A minibinder against the tRNA-binding domain of phenylalanine–tRNA ligase

The target was the tRNA-binding domain of the phenylalanine–tRNA ligase beta subunit from Pseudomonas aeruginosa. The site in question consisted mostly of strands and loops, with a short stretch of helix, and presented a mixture of nonpolar, acidic and basic side chains.

Target sequence: AGAFSGVVVGEVLSTEQHPDADKLRVCQVSNGSETFQVVCGAPNVRAGLKIPFAMIGAELPDDFKIKKAKLRGVESFGMLCSAKELQISEENAGLLELPADAPVGQDVR

The starting binder was a helical protein of 75 residues: NEVDKLKSPEEVRRYLRRMAERVLRKYGKLLGMADVPIEMRVQNAEEDLKSPKLKKAAREMLEFLREIIEELKRQ

Backbone model:
């Protein structure tokens, strides 16, 4: 597995269609203590899902640092990750789905 | 390469943004999960373009976008 930091178990609380991008969803994601707006393009994102949430300041493999972004006019305060983005596997068709009982807020490493 | 022909930071910034938009528009159905990280990396590169090394940063970002496109085409 590749080295990464700043990635915790998050829970998708809600999703809605991005106003200017058909393939993006605007999501509300909890890290256990706060809720963040996160823009996501994954086909499997849905309310109730537990996923790796790379918060602002996270460092992903290949020197990829997570900063606040504006995606097609909507601010995003982090990134939801696939297994490939974390270099856990080659799977990149969607977000890495964590078990339903994964403890929200725990470091995913 | 095309970045070397650009004369100003603003020209480089516009070119990089246009290339990223072309990738997202043309290959969006093939990108899947990649849309968000592509846009984040573009924004990081645009911030780096505020420095004296702006052409180097733009070339590195352009090469990254090209590599992503080629990888997605193989899928």
């Amino acid at each position: 597995a590749g080295a990464f930091s700043g990635v915790v178990v998050g829970e998708v609380l809600s999703t809605e269609q991005h106003p200017d991008a058909d393939k993006l969803r605007v999501c509300q994601v909890s890290n256990g203590s706060e809720t963040f707006q996160v823009v996501c393009g994954a086909p499997n994102v849905r309310a109730g899902l537990k996923i790796p949430f790379a918060m602002i300041g996270a460092e992903l493999p290949d020197d990829f640092k997570i900063k606040k972004a504006k995606l097609r006019g909507v601010e995003s305060f982090g990134m939801l990750c696939s297994a490939k983005e974390l270099q856990i596997s080659e799977e990149n068709a969607g977000l890495l789905e964590l078990p339903a009982d994964a403890p929200v807020g725990q470091d995913v490493r | 390469n095309e970045v070397d022909k650009l004369k100003s930071p603003e020209e480089v910034r516009r070119y990089l943004r246009r290339m990223a938009e072309r990738v997202l528009r043309k290959y969006g159905k093939l990108l899947g999960m990649a849309d968000v990280p592509i846009e984040m990396r573009v924004q990081n590169a645009e911030e780096d373009l505020k420095s004296p090394k702006l052409k180097k940063a733009a070339r590195e970002m352009l090469e990254f976008l090209r590599e992503i496109i080629e990888e997605l085409k193989r899928q």

All structures and effects on binding described here were computed by a predictive model, and none was measured. Each design made one or more swaps in the current lead, the best binder up to that point.

The first design carried Asn44Glu in the binder's second helix, and its predicted binding underperformed that of the start. Neither protein could be placed reliably on the target, so no contact could account for the cost of the added acid.

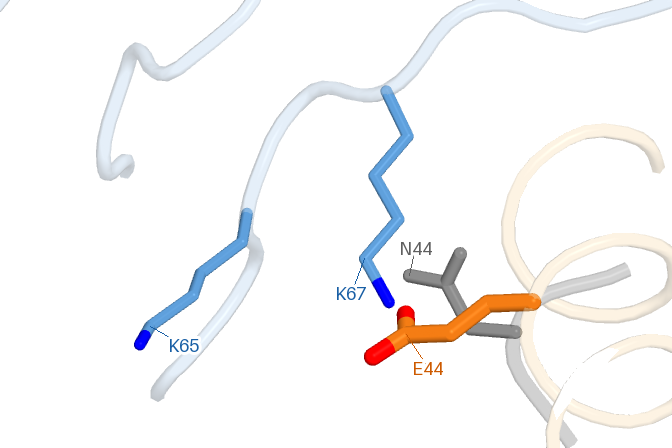
Asn44Glu, with the old side chain in gray, the new one in orange and target Lys65 and Lys67 in blue. Here and below, any dashes link polar atoms that lie close in one sampled model; the text follows the consensus of the predictions, so the two can differ.

The Gln43Ala design also performed worse against the target in the prediction. It cut a polar side chain on the same helix back to a methyl group, but the binding mode remained uncertain, and the starting binder stayed the lead.

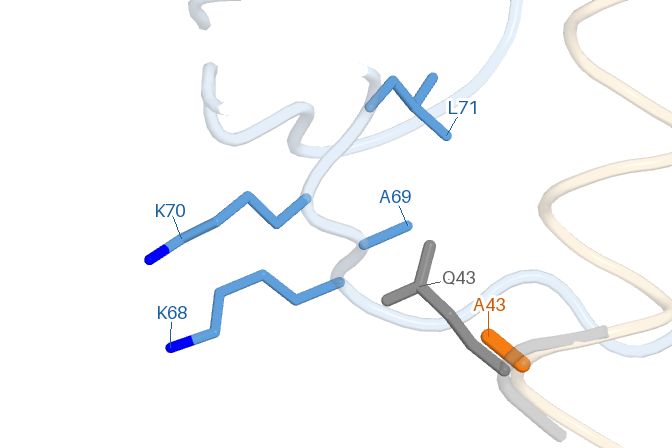
Gln43Ala with target Lys68, Ala69, Lys70 and Leu71.

With Pro37Phe+Gln43Lys, the modelled grip loosened. An aromatic ring and an extra positive charge on the second helix still gave no dependable complex to interpret.

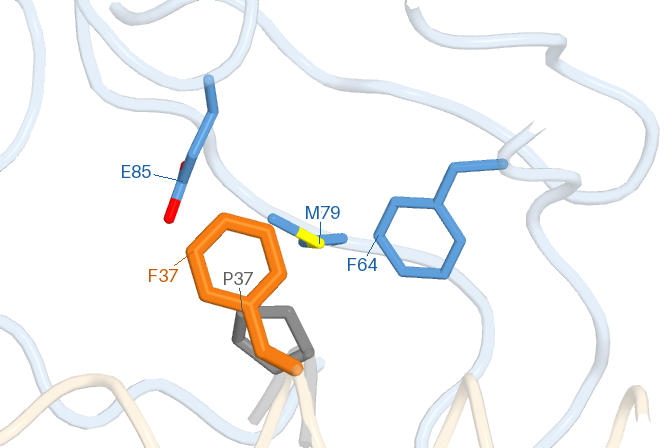
Pro37Phe with target Phe64, Met79 and Glu85.

The Asp35Glu design far outperformed the start in predicted binding and became the current lead. The binder now had a defined position, with Glu35, in the second helix, lying against target Leu24 and forming a salt bridge to target Arg72. Since the charge was unchanged, the reach of one more methylene group may have made the difference. In this complex, binder Val36 and Met40 covered nonpolar residues on the target's strands, while the first helix met target Asp62 and Glu85.

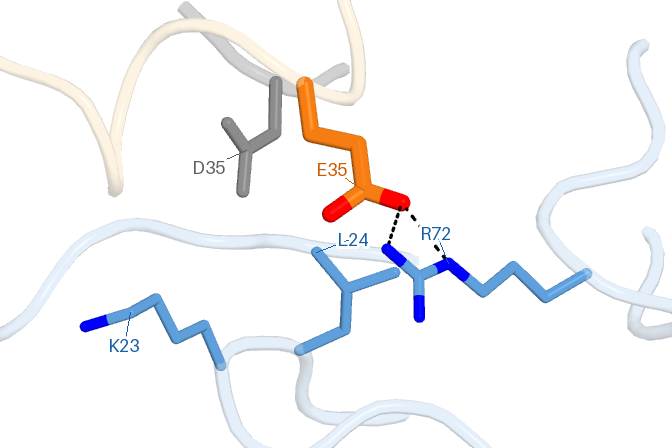
Asp35Glu with target Lys23, Leu24 and Arg72.

Glu2Arg+Lys26His+Glu35Ser was predicted to perform far worse than the current lead. Ser35 lost the bridge to target Arg72 and only grazed Leu24 and Leu71. In the first helix, Lys26 had paired with target Asp62 and rested on Lys84 and Glu85, whereas the shorter, largely neutral histidine held nothing steadily. Near the binder's amino terminus, Arg2 gave up a contact with target Asp63. Removing ion pairs on both helices was a likely cause, though the swaps could not be judged separately.

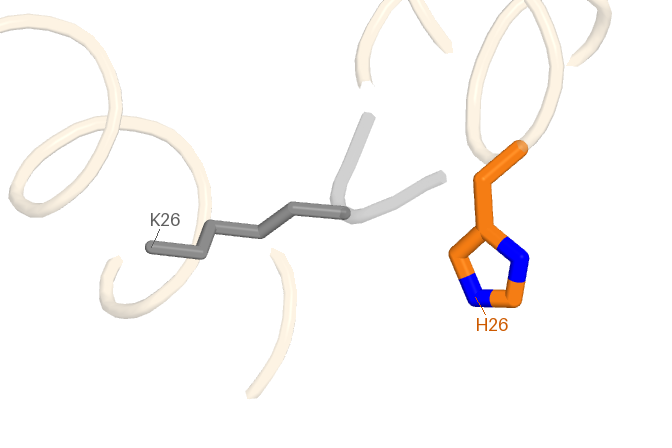
Lys26His, with the old binder laid onto the new pose and no target residue near enough to draw.

With Asp48Glu, the predicted grip neither tightened nor loosened, and the lead was retained. Asp48, in the second helix, had only brushed target Lys67, and Glu48 found no lasting partner. The bridges from binder Arg22 and Lys26 to target Asp62 also disappeared, which suggested that the complex could manage without them.

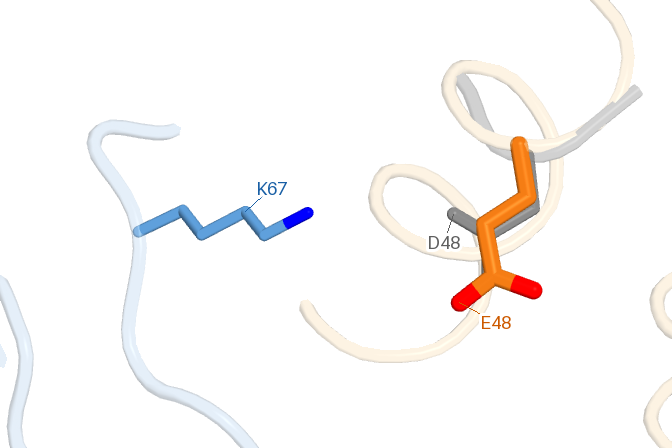
Asp48Glu with target Lys67.

In computed binding, Met40Val+Arg41Leu fell far short of the current lead, and the binder no longer docked reliably. On the second helix, Met40 had lain across target Phe64, Ala69 and Met79, while Arg41 had leaned on target Phe64 and hydrogen-bonded to the backbone of Asp62. Valine lacks methionine's reach and a leucine side chain cannot donate a hydrogen bond, so either swap could have been responsible.

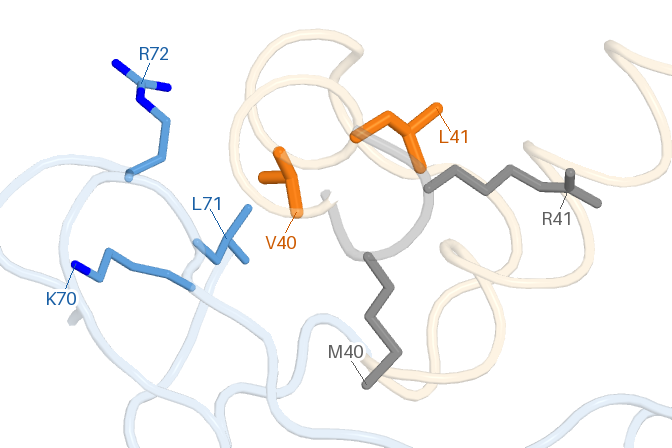
Met40Val+Arg41Leu with target Lys70, Leu71 and Arg72, the old binder laid onto the new pose.

Asn1His+Leu30Glu+Val36Tyr performed far worse in the prediction and likewise had no settled placement. Binder Asn1 had been marginal to the interface, but Leu30, in the loop after the first helix, had rested on target Asn92 and Ala93. Val36 had fitted against target Val39, Cys40, Leu71 and Met79. A tyrosine may have been too large for that space, and a glutamate a poor substitute for the loop's nonpolar contact.

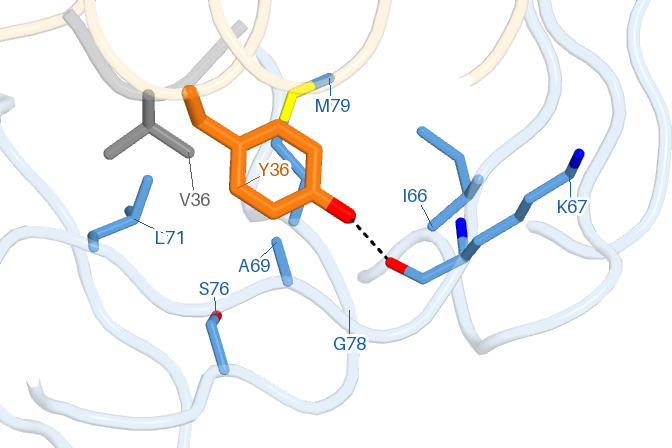
Val36Tyr with target residues including Ile66, Ala69, Leu71 and Met79.

With Arg22Asn+Tyr27Lys+Leu30Gln, the modelled grip probably loosened. None of the new side chains engaged the target consistently. The first helix lost the bridge from Arg22 to target Asp62, along with the hydrogen bond and packing that Tyr27 had offered target Glu85, and position 30 released target Asn92 and Ala93. Binder Arg25 also approached target Arg72, a possible source of repulsion.

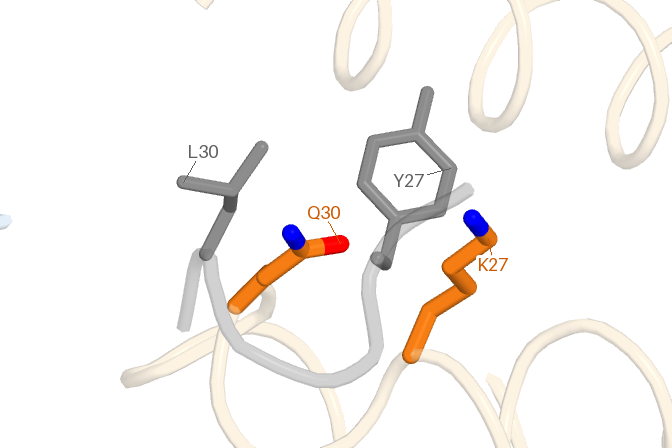
Tyr27Lys+Leu30Gln, with the old binder laid onto the new pose and no target residue within drawing range.

Val3Asn+Glu35Ser+Val36Tyr underperformed the current lead by a wide margin in predicted binding, and no trustworthy complex emerged. Binder Val3 had only skimmed target Asp63, so the likelier causes were the loss of Glu35's bridge to target Arg72 and the added bulk at position 36. Both swaps had appeared in earlier steep declines, though never alone.

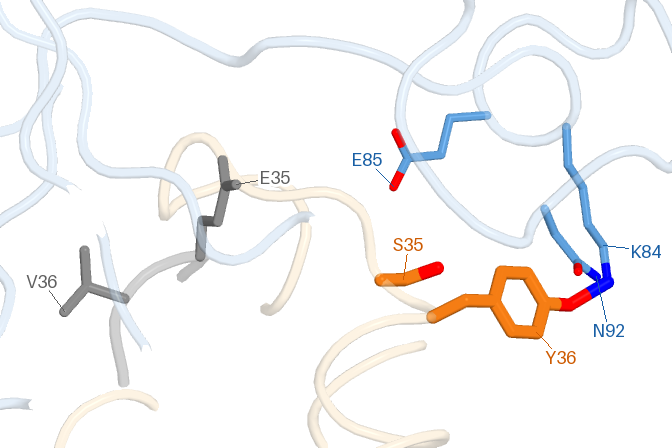
Glu35Ser+Val36Tyr with target Lys84, Glu85 and Asn92, the old binder laid onto the new pose.

Against the target, Val3Asp+Leu30Gln was computed to perform worse than the current lead. Gln30 stayed on target Ala93 and hydrogen-bonded to its backbone, but gave up leucine's contact with Asn92. Asp3 had no regular partner, and the neighboring Glu2 sat close to target Asp63, acid against acid. The new hydrogen bond apparently did not make up for the other changes.

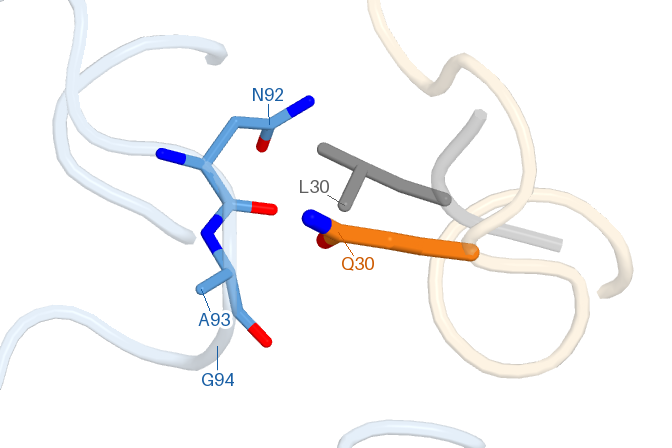
Leu30Gln with target Asn92, Ala93 and Gly94.

With Asn1Gln+Gly32Lys+Arg41Lys, the predicted grip tightened, and all three swaps passed into the current lead. Their own contacts explained little. Gln1 was free of the target, Lys32 at the start of the second helix only brushed target Gly41, and Lys41 stayed on target Phe64 without arginine's hydrogen bond. The benefit may have been indirect, for binder Glu39 gained a salt bridge to target Arg72 and Tyr27 settled against target Asn92.

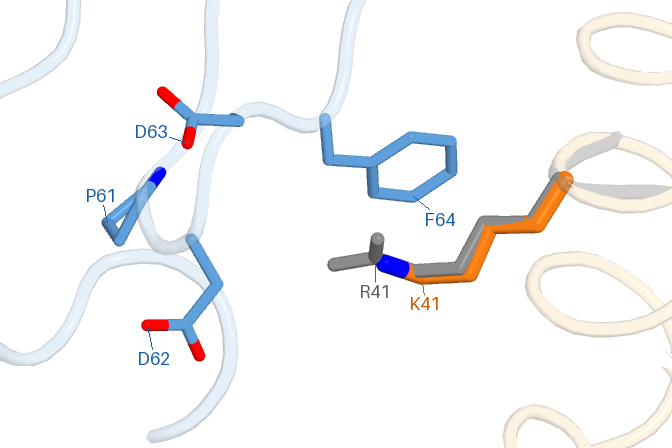
Arg41Lys with target Pro61, Asp62, Asp63 and Phe64.

The predicted binding of Tyr27Asn+Arg66Glu paralleled that of the current lead, and the swaps were not kept. In the third helix, Glu66 turned a close approach of like charges into a salt bridge with target Arg72, but binder Glu39 lost its own bridge to that residue. Asn27 exchanged tyrosine's hold on target Glu85 for a hydrogen bond to Asn92. Gains and losses may have cancelled.

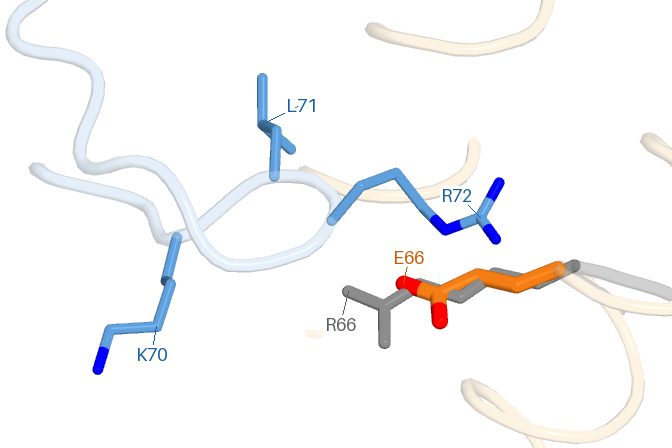
Arg66Glu with target Lys70, Leu71 and Arg72.

Met40Tyr+Arg66Tyr+Glu70Gln performed far worse in the model. Met40 had lain on target Phe64, Ile66 and Met79; Tyr40 left Ile66 and reached out to hydrogen-bond with target Ser76 and Gly78. Both swapped positions in the third helix let go of target Arg72, ending Glu70's salt bridge, and binder Lys26 and Tyr27 lost polar contacts too. The larger ring may have shifted the binder, gaining local contacts at the expense of distant ones.

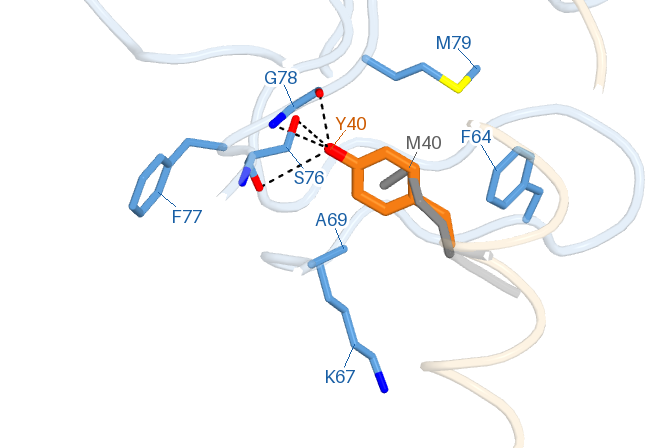
Met40Tyr with target residues including Phe64, Ser76, Gly78 and Met79.

With Lys41Arg, the computed grip tightened slightly, and this reversion became the current lead. Both side chains lay on target Phe64, but arginine recovered the hydrogen bond to the backbone of target Asp62, plausibly through its longer reach and broad guanidinium group. The earlier three-swap gain therefore seemed to have come from Asn1Gln, Gly32Lys or both.

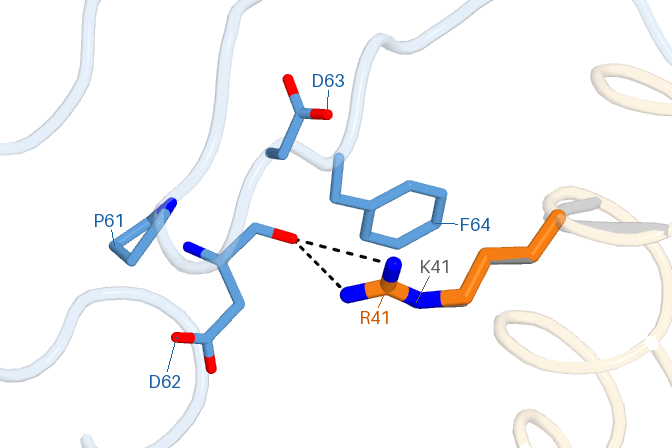
Lys41Arg with target Pro61, Asp62, Asp63 and Phe64.

Leu30Tyr+Lys32Leu+Met40Tyr greatly underperformed the current lead in predicted binding. Position 30 kept its contacts with target Asn92 and Ala93, and position 32 its contact with target Lys23. Tyr40 again traded target Ile66 for a set of contacts extending to Ser76 and Gly78, while binder Glu35 came off target Leu24. The repetition cast suspicion on Met40Tyr, although it was never tested by itself.

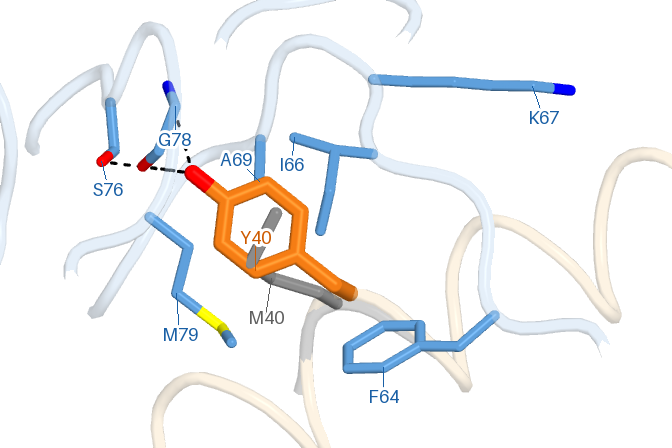
Met40Tyr with target residues including Phe64, Ile66, Ser76 and Met79.

Lys26Glu+Lys32Ala+Arg66Trp was predicted to perform far worse than the current lead. Ala32 still touched target Lys23, but Trp66 scarcely met target Arg72. Glu26 lost lysine's bridge to target Asp62 and its contacts with Lys84, and the adjacent Tyr27 parted from target Glu85. An acid facing the target's acidic residues may have pushed this part of the first helix away.

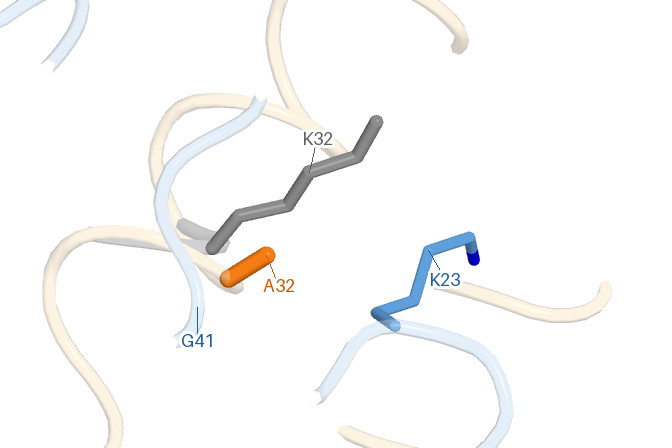
Lys32Ala with target Lys23 and Gly41.

With Lys26Ile+Leu30Trp+Glu35Leu, the modelled grip loosened sharply. Trp30 extended the loop's packing to target Lys84, and Leu35 lay against target Lys23 and Leu24. However, the salt bridges from position 26 to target Asp62 and from position 35 to target Arg72 were gone, as was Tyr27's hold on target Glu85. Added nonpolar surface seemed a poor replacement for matched charges.

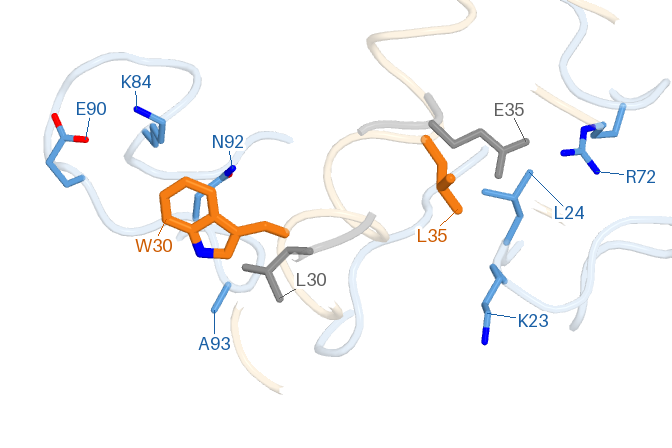
Leu30Trp+Glu35Leu with target residues including Leu24, Arg72, Lys84, Asn92 and Ala93.

Pro37Val+Lys53Glu outperformed the current lead in predicted binding and replaced it. Pro37 had touched target Phe64, and Val37 reached Met79 as well. Elsewhere, binder Lys26 gained a bridge to target Glu85 and Leu30 met target Pro43. Valine may have covered the nonpolar patch more fully while giving the helix the backbone amide hydrogen that proline lacks. Position 53, in the third helix, had no stable target contact before or after, but a contribution from its charge reversal could not be excluded.

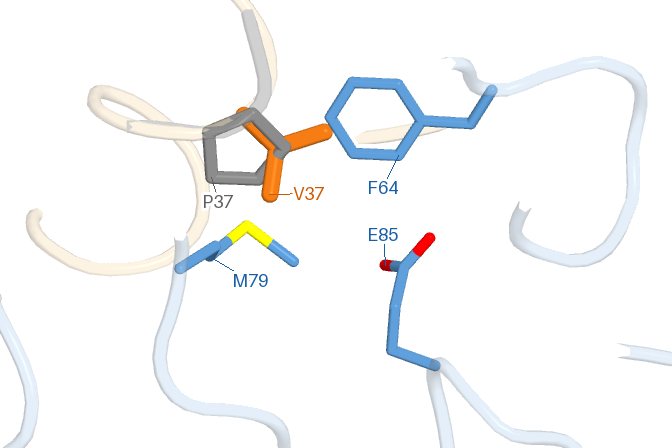
Pro37Val with target Phe64, Met79 and Glu85.

This design was the best overall, with a confidently modelled interface and far better predicted binding than the start. It carried Asn1Gln+Gly32Lys+Asp35Glu+Pro37Val+Lys53Glu.

Final sequence: QEVDKLKSPEEVRRYLRRMAERVLRKYGKLLKMAEVVIEMRVQNAEEDLKSPELKKAAREMLEFLREIIEELKRQ

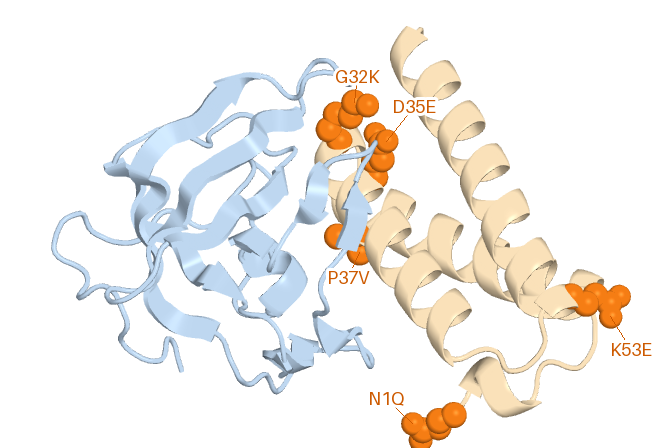
The final complex, with the target in pale blue, the binder in pale orange and the side chains that differ from the start as orange spheres.

The predictions favored a binder whose second helix laid moderately sized nonpolar side chains on the target's strands: Val36 on target Leu71, Val37 on target Phe64 and Met79, and Met40 on target Phe64, Ile66 and Met79. Beside them, arginine was slightly preferred to lysine at binder position 41, where it both packed and bonded to the target's backbone. Binder Leu30 and Met33 extended the nonpolar contact onto the target's loops.

Around this center, the favored side chains were polar and mostly complementary in charge. Glutamate at binder position 35 gave the clearest single gain, and it finally shared target Arg72 with binder Glu39 and Glu70. Binder Glu47 and Asp48 paired with target Lys67. On the acidic side of the site, binder Lys26 bridged target Asp62 and Glu85, and Tyr27 hydrogen-bonded to target Ser82 and Glu85, although one design with asparagine at position 27 held level.

The predictions disfavored designs with tyrosine at binder position 36 or 40, with valine at 40 alongside leucine at 41, with a polar or bulky aromatic residue in place of Leu30, or without the positive charge at 26 or the negative charge at 35. These cautions all came from combined swaps, so each was less certain than the pattern they formed: the modelled target preferred a closely fitted aliphatic center flanked by matching charges.